User: A lone histidine sits among leucines on a helix of my target, the eukaryotic small nuclear ribonucleoprotein associated homolog 13. How does my 67-residue minibinder engage that site?

Target: MADDGVNPKAFPLADTNLSQKLMDLVQQAMNYKQLKKGANEATKTLNRGISEIIVMAADAEPLEILLHLPLLCEDKNVPYVFVRSKAALGRACGVTRPVIAASITQNEGSQLKSQIQKIKEDVEKLLI

Starting binder: LSEESKREIRILERIKDEIIKRIMEKLDELSQVELGSPVSERLAREILELVPLFRATLAAQKRIEAQ

A model of the two together, with the target as the first chain:
């Protein structure tokens, strides 16, 4: 039996391979200080136009506190994606608490630029 | 785009900004209260109620821009 316990509003949902790539990128973005954690901080980066990718957790309780983010991302033309686990996202962010939303931010001189661009392309394919 | 359509888009942009400002204020309040408390449940419900307004505003703007 397929495990479909994921809220259908958590669209698009990353598969296992993309989820691992996202967690690696989040961890690297944290190390390079290109990461903002939290729904409010993610919203701020979108308003400021500095966000490259928004990552959300499908098991946020309640999920509804994140649902403005997909719409704002569409308005700002920023790729967004859900992963299954807020605990896993928290660990990638370098904290012991769950994280339900994170923003990977722009830096033109960053060593992460090409990896960010590749993952943006992977996420954009899901948003078609 | 006509001058009427441009004016309409400017109004919709202001409405979108106000909705996002209200959501951010409620998220900030939510971060200061215990999850699962009655206050947190009220705040989450208030955020949820603002999402359809934002969606409708965005859709209206996109419809004008597509003309």
């Amino acid at each position: 039996m397929a495990d479909d316990g994921v809220n259908p509003k958590a669209f698009p949902l990353a598969d296992t391979n993309l989820s691992q790539k996202l967690m690696d990128l989040v961890q690297q973005a944290m190390n390079y200080k290109q990461l903002k954690k939290g729904a409010n901080e993610a919203t701020k980066t979108l308003n400021r136009g500095i966000s490259e990718i928004i990552v959300m957790a499908a098991d946020a309780e309640p999920l509804e506190i994140l649902l403005h983010l997909p719409l704002l991302c569409e308005d700002k033309n920023v790729p967004y994606v859900f992963v299954r686990s807020k605990a896993a996202l928290g660990r990638a962010c370098g904290v012991t608490r769950p994280v339900i939303a994170a923003s990977i931010t722009q830096n033109e001189g960053s060593q992460l630029k090409s990896q960010i661009q590749k993952i943006k392309e992977d996420v954009e394919k899901l948003l078609i | 785009l006509s001058e009427e359509s441009k004016r309409e888009i400017r109004i919709l942009e202001r409405i979108k900004d106000e909705i996002i400002k209200r959501i951010m204020e409620k998220l900030d309040e939510l971060s200061q209260v215990e999850l699962g408390s009655p206050v947190s449940e009220r705040l989450a419900r208030e955020i949820l109620e603002l999402v359809p307004l934002f969606r409708a505003t965005l859709a209206a703007q996109k419809r004008i821009e597509a003309q």

Advisor: Every structure here, and every gain, loss or tie in binding, is a computed estimate rather than a measurement. Binder I23 on helix 1 and V51 on helix 2 meet that histidine, target H68. Other hydrophobic side chains cover target I65, L71 and L72, while binder K16 forms a salt bridge with target D75.

User: I'm worried L27->Y + L35->Y might wreck binding. Should I be?

Advisor: Binder L27, on helix 1, rests against target A39 and N40, while loop residue L35 grazes target E61. Yes, binding is predicted to worsen greatly. Y27 also reaches target I65 and H68, hydrogen bonding to the I65 backbone, but binder L30 loses I65. Y35 still grazes E61. The ring at 27 may crowd its neighbors, though neither substitution is isolated.

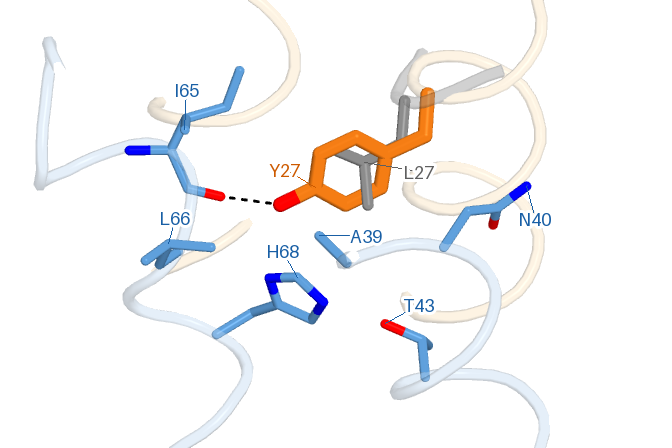
L27->Y near target N40, I65 and H68, with the old side chain gray, the new one orange and target residues blue. These views use one predicted model apiece and draw its polar contacts as dashes; the description keeps to bonds found in a majority of the models.

User: What would you expect I20->V + K62->R to do?

Advisor: Binder I20, on helix 1, skims target T43, N47, H68 and L72; K62, on helix 2, has no lasting contact. Probably nothing: predicted binding stays about the same, so the start remains the current lead. V20 settles against target L72 and R62 hydrogen bonds to the target E74 backbone, without evident benefit.

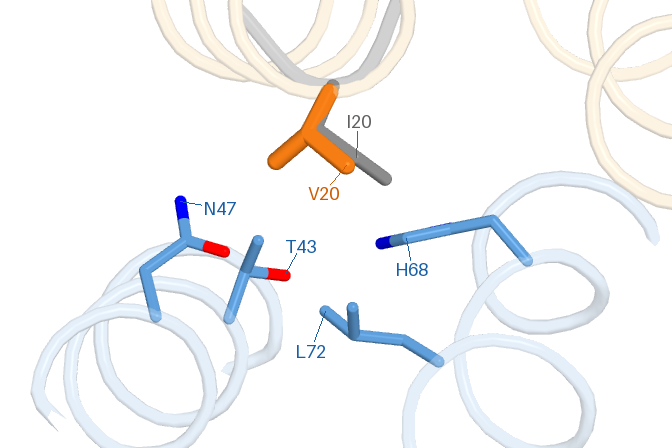
I20->V with target T43, N47, H68 and L72.

User: Is the variant with K16->I + K62->A worse than the current lead?

Advisor: Binder K16, on helix 1, pairs with target D75, whereas K62 has no stable partner. Yes, it is predicted to bind far worse. Neither new residue holds a contact. Losing the salt bridge is the likely cause, since isoleucine offers the aspartate no opposite charge.

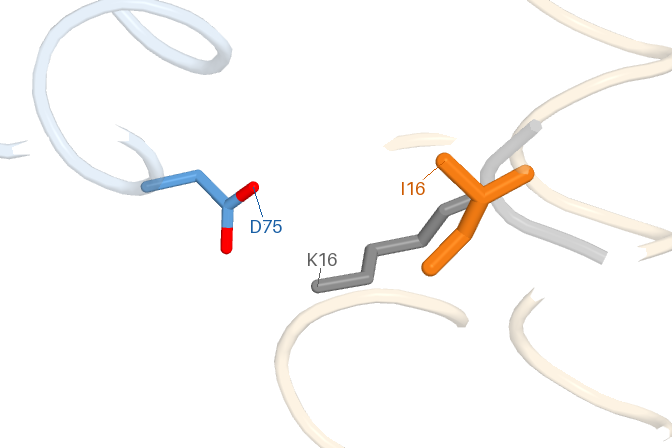
K16->I with target D75.

User: Does F54->M + R55->V make a better or a worse binder?

Advisor: On binder helix 2, F54 covers target L71 and L72, and R55 leans on L71. The prediction is a much worse binder. Both replacements keep those partners, though binder V51 loses target L67. Flexible methionine and short valine may fit the leucines less snugly, but their effects cannot be separated.

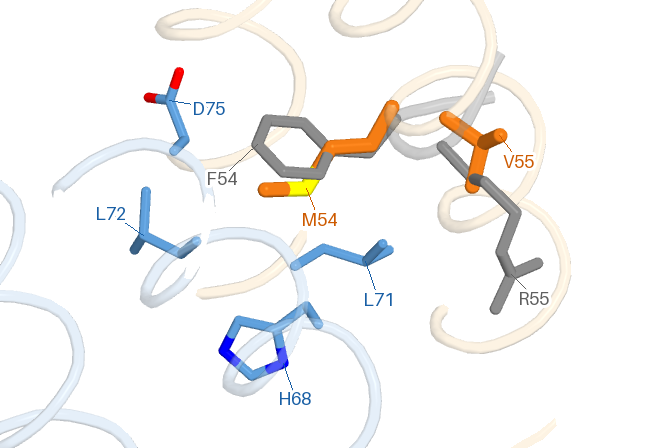
F54->M + R55->V with target H68, L71, L72 and D75.

User: Should I worry about I23->L + M24->Q + D28->T?

Advisor: Along binder helix 1, I23 meets target H68, M24 lies across target T43 and K44, and D28 brushes target N40. Yes, binding is predicted to weaken. L23 keeps H68 and T28 hydrogen bonds to N40, but Q24 loses K44. Polar glutamine may suit that lysine's hydrocarbon stem less well than methionine does.

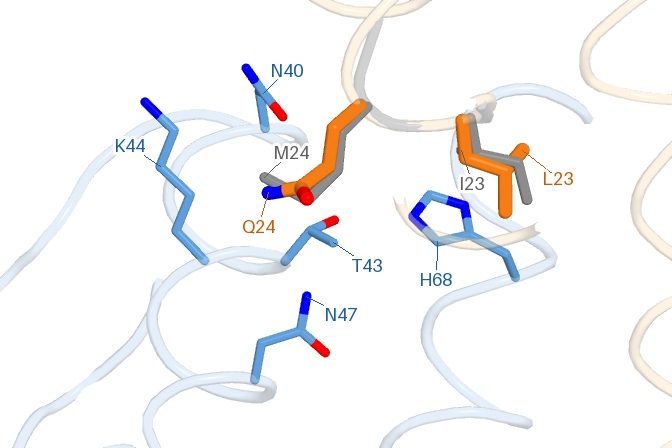
M24->Q + I23->L with target N40, T43, K44 and H68.

User: What effect, if any, should I20->T + L30->V + L35->F have?

Advisor: Binder I20 sits loosely by target T43, N47, H68 and L72, L30 on helix 1 contacts target I65, and L35 skims target E61. They probably weaken binding, by the prediction. F35 lies against E61, but V30 has no lasting contact and T20 stays marginal. Reduced hydrophobic coverage from helix 1 could be responsible.

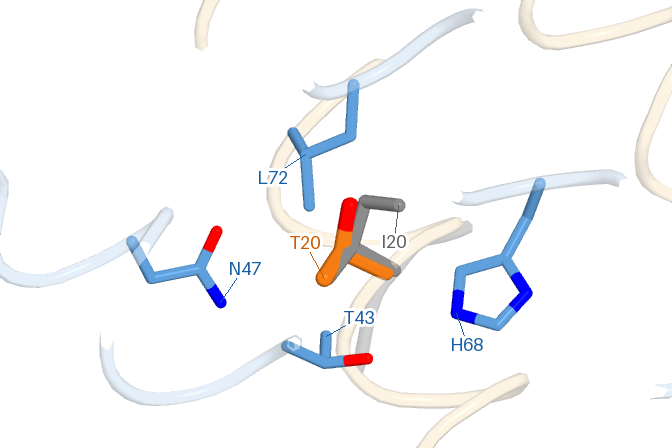
I20->T with target T43, N47, H68 and L72.

User: Does D28->E + A44->T leave the binder worse than the current lead?

Advisor: Binder D28 only brushes target N40, and A44, on helix 2, hardly reaches target P62 and I65. No, it is predicted to bind better, and this variant becomes the current lead. T44 rests on P62, while E28 stays peripheral. Binder M24 gains target N40, and L27 loses target A39. Threonine plausibly fills a gap beside the proline, although E28 may contribute.

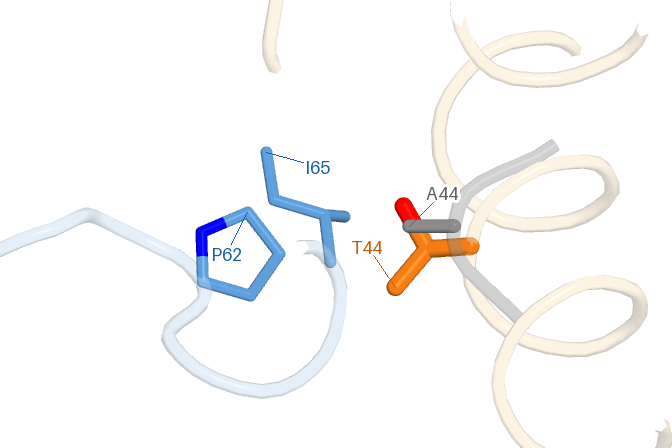
A44->T with target P62 and I65.

User: Is the binder better or worse with L58->F?

Advisor: Binder L58, on helix 2, lies against target D75. Much worse, in predicted binding. F58 adds target L71, but binder M24 loses its contact and backbone hydrogen bond with target N40, and L30 loses target I65. The ring may shift the whole binder, disturbing distant contacts.

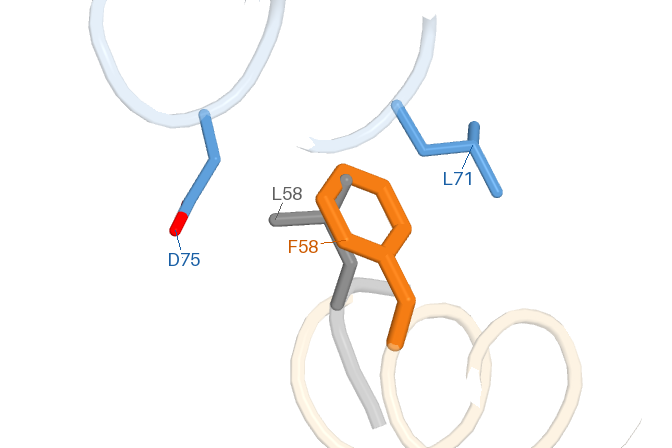
L58->F with target L71 and D75.

User: I'm concerned L27->T could ruin binding. Is that justified?

Advisor: In the current lead, binder L27 contacts target N40. No, it is predicted to enhance binding, and T27 is carried forward. Threonine touches target N40 and I65. Binder I20 gains target H68, L35 gains target E61, and L30 moves from target I65 to P62, though V51 loses H68. A smaller, partly polar residue beside the asparagine may let the binder seat better.

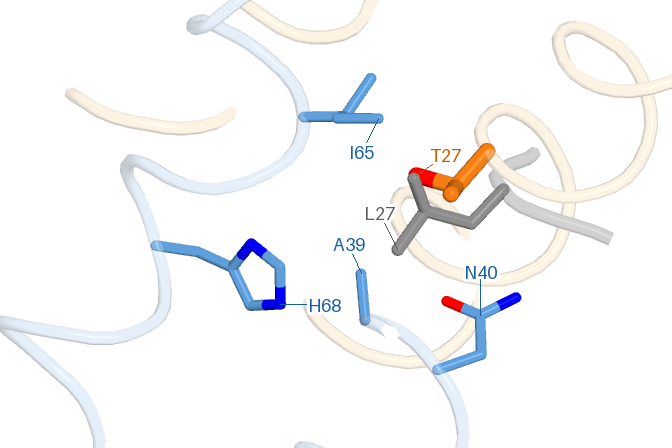
L27->T with target A39, N40, I65 and H68.

User: What do you expect from I23->L alone?

Advisor: Binder I23 rests against target H68. Probably nothing; computed binding is comparable, and the current lead stays. L23 keeps the histidine, although binder I20 loses it. Either hydrophobic shape seems adequate, which suggests the earlier loss involving I23->L comes from its companion substitutions.

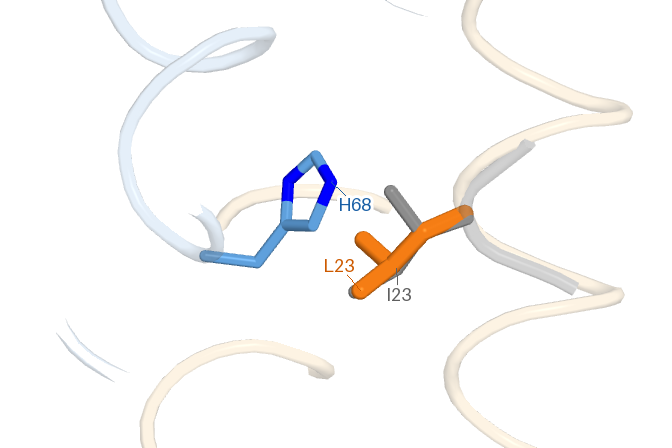
I23->L with target H68.

User: Is L35->R + V51->F + F54->Y worse than the current lead?

Advisor: Binder L35 touches target E61, V51 meets target L67, and F54 covers target L71 and L72. Yes, modelled binding is worse. R35 forms a salt bridge with E61, F51 adds target H68 and L71, and Y54 hydrogen bonds to target D75 but leaves L72. Binder M24 loses target K44 and its backbone hydrogen bond to N40. Extra bulk on helix 2 may unseat helix 1.

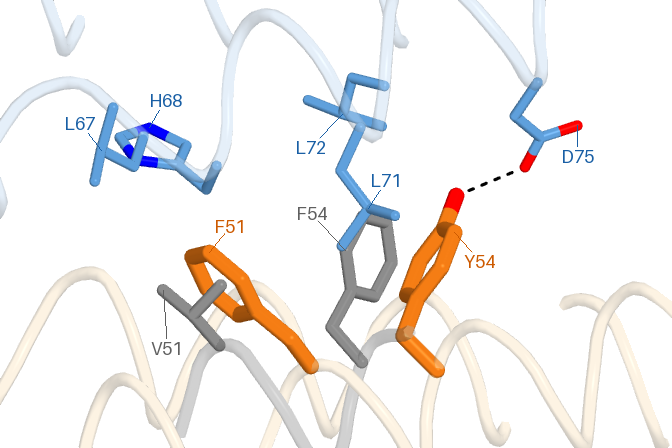
F54->Y + V51->F with target L67, H68, L71, L72 and D75.

User: How would I20->S + L30->G + F54->I affect binding strength?

Advisor: Binder I20 contacts target H68, L30 contacts target P62, and F54 spans target L71 and L72. They are expected to weaken it greatly. S20 hydrogen bonds to target N47 instead, G30 makes no stable contact, and I54 keeps only L71. Lost hydrophobic coverage is a likely cause, and glycine may also loosen the helix.

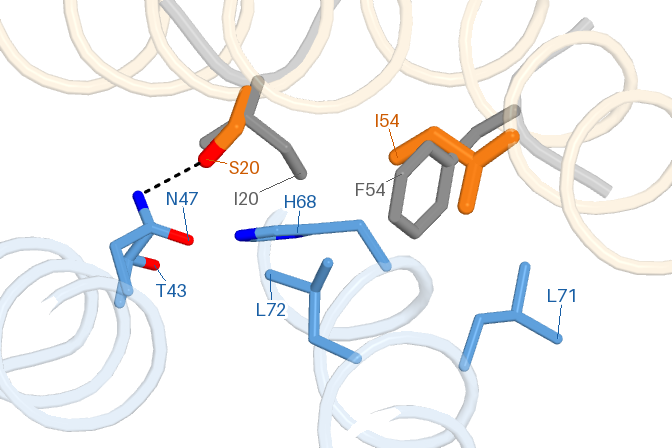
I20->S + F54->I with target N47, H68, L71 and L72.

User: Does T27->L + L58->N give a better or a worse binder?

Advisor: Binder T27 touches target N40 and I65, and L58 now touches target L71 and D75. A far worse one is predicted. L27 meets target I65 and H68, N58 only skims target E74 and D75, and binder M24 loses N40. Both substitutions may hurt: one reverses an earlier gain, and the other removes a hydrophobic partner for L71.

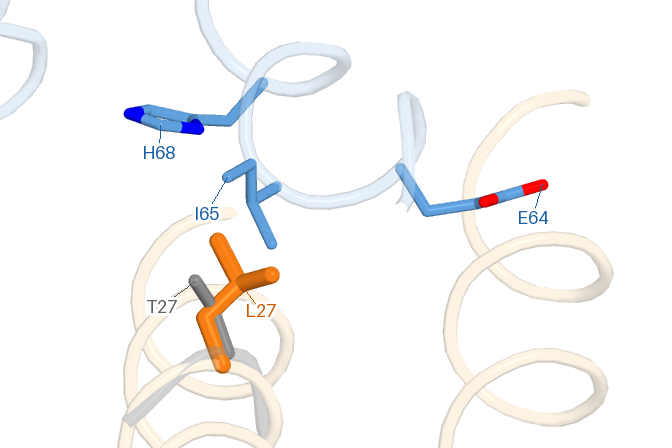
T27->L with target E64, I65 and H68, the old binder laid onto the new pose.

User: Should I fear for binding with I20->V + P52->D + F54->L?

Advisor: Binder I20 meets target H68, P52 on helix 2 has no regular partner, and F54 covers target L71 and L72. No, binding is predicted to improve, making this variant the current lead. L54 reaches H68 as well as both leucines, V20 moves to L72, and binder V51 regains H68. D52 makes no lasting contact, and binder K16 now lies near the like charge of target K76. Leucine may fit the patch better, and replacing proline may steady the helix, but no single substitution can take the credit.

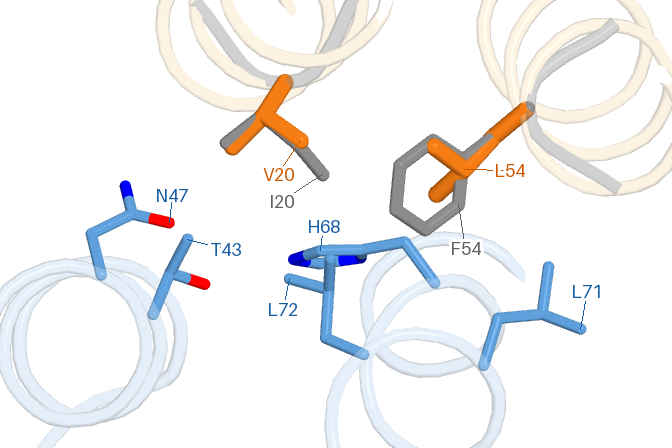
F54->L + I20->V with target H68, L71 and L72.

User: What should L35->Y + T44->W + R55->I do to binding?

Advisor: Binder L35 contacts target E61, T44 sits against target P62 and E64, and R55 leans on target L71. They probably weaken it sharply, according to the prediction. No reliable bound arrangement emerges, so contacts cannot explain the result. Tryptophan might simply be too large at position 44.

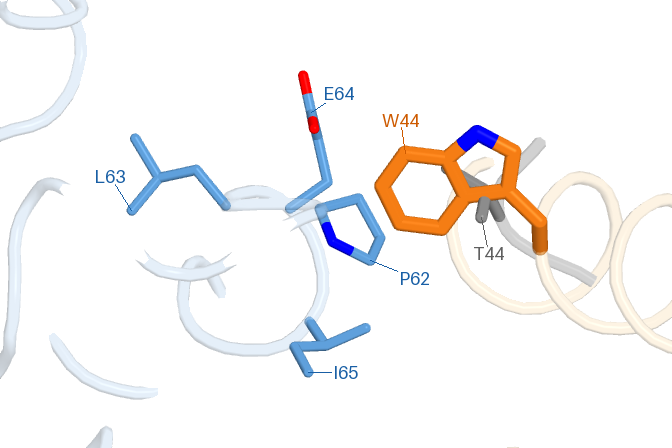
T44->W with target P62, L63, E64 and I65.

User: Is the binder worse than the current lead after E13->K?

Advisor: Binder E13, on helix 1, has no persistent target contact. No, it is predicted to bind about the same, and the current lead stands. K13 finds no partner either, so the charge reversal is probably too remote to matter.

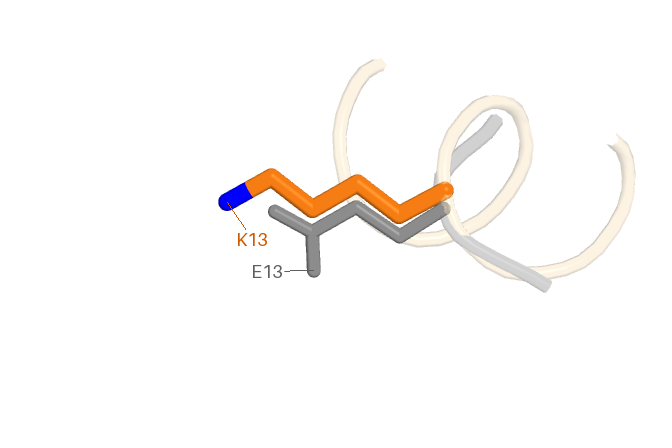
E13->K, with no target residue close enough to be drawn.

User: Which design comes out best, and what does this target want?

Advisor: The best carries I20->V + L27->T + D28->E + A44->T + P52->D + F54->L. It is predicted to bind far better than the start, with a confidently modelled interface.

Final binder: LSEESKREIRILERIKDEIVKRIMEKTEELSQVELGSPVSERLTREILELVDLLRATLAAQKRIEAQ

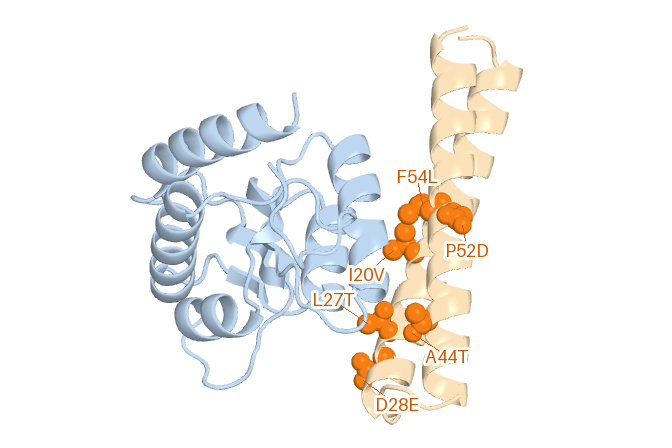
The final complex, with the target pale blue, the binder pale orange and side chains that differ from the start as orange spheres.

The predictions favor medium-sized hydrophobic side chains around target H68 and its neighbors L67, L71 and L72, supplied by binder V20, I23, V51, L54 and L58, with R55 also against L71. At one edge, they favor a positive charge at binder position 16 for target D75. Binder M24 covers target N40, T43 and K44, while L30, L35, I47 and L48 line the target stretch from E61 to I65. Compact threonine is favored at binder position 27, and possibly at 44.

The predictions argue against an aromatic ring at 58. Less certainly, because those substitutions come in groups, they disfavor bulky rings at 27, 44 and 51, polar residues at 20, 24 and 58, shortening L30 and removing the charge at 16. Overall, they favor preserving a close hydrophobic fit over adding hydrogen bonds at its expense.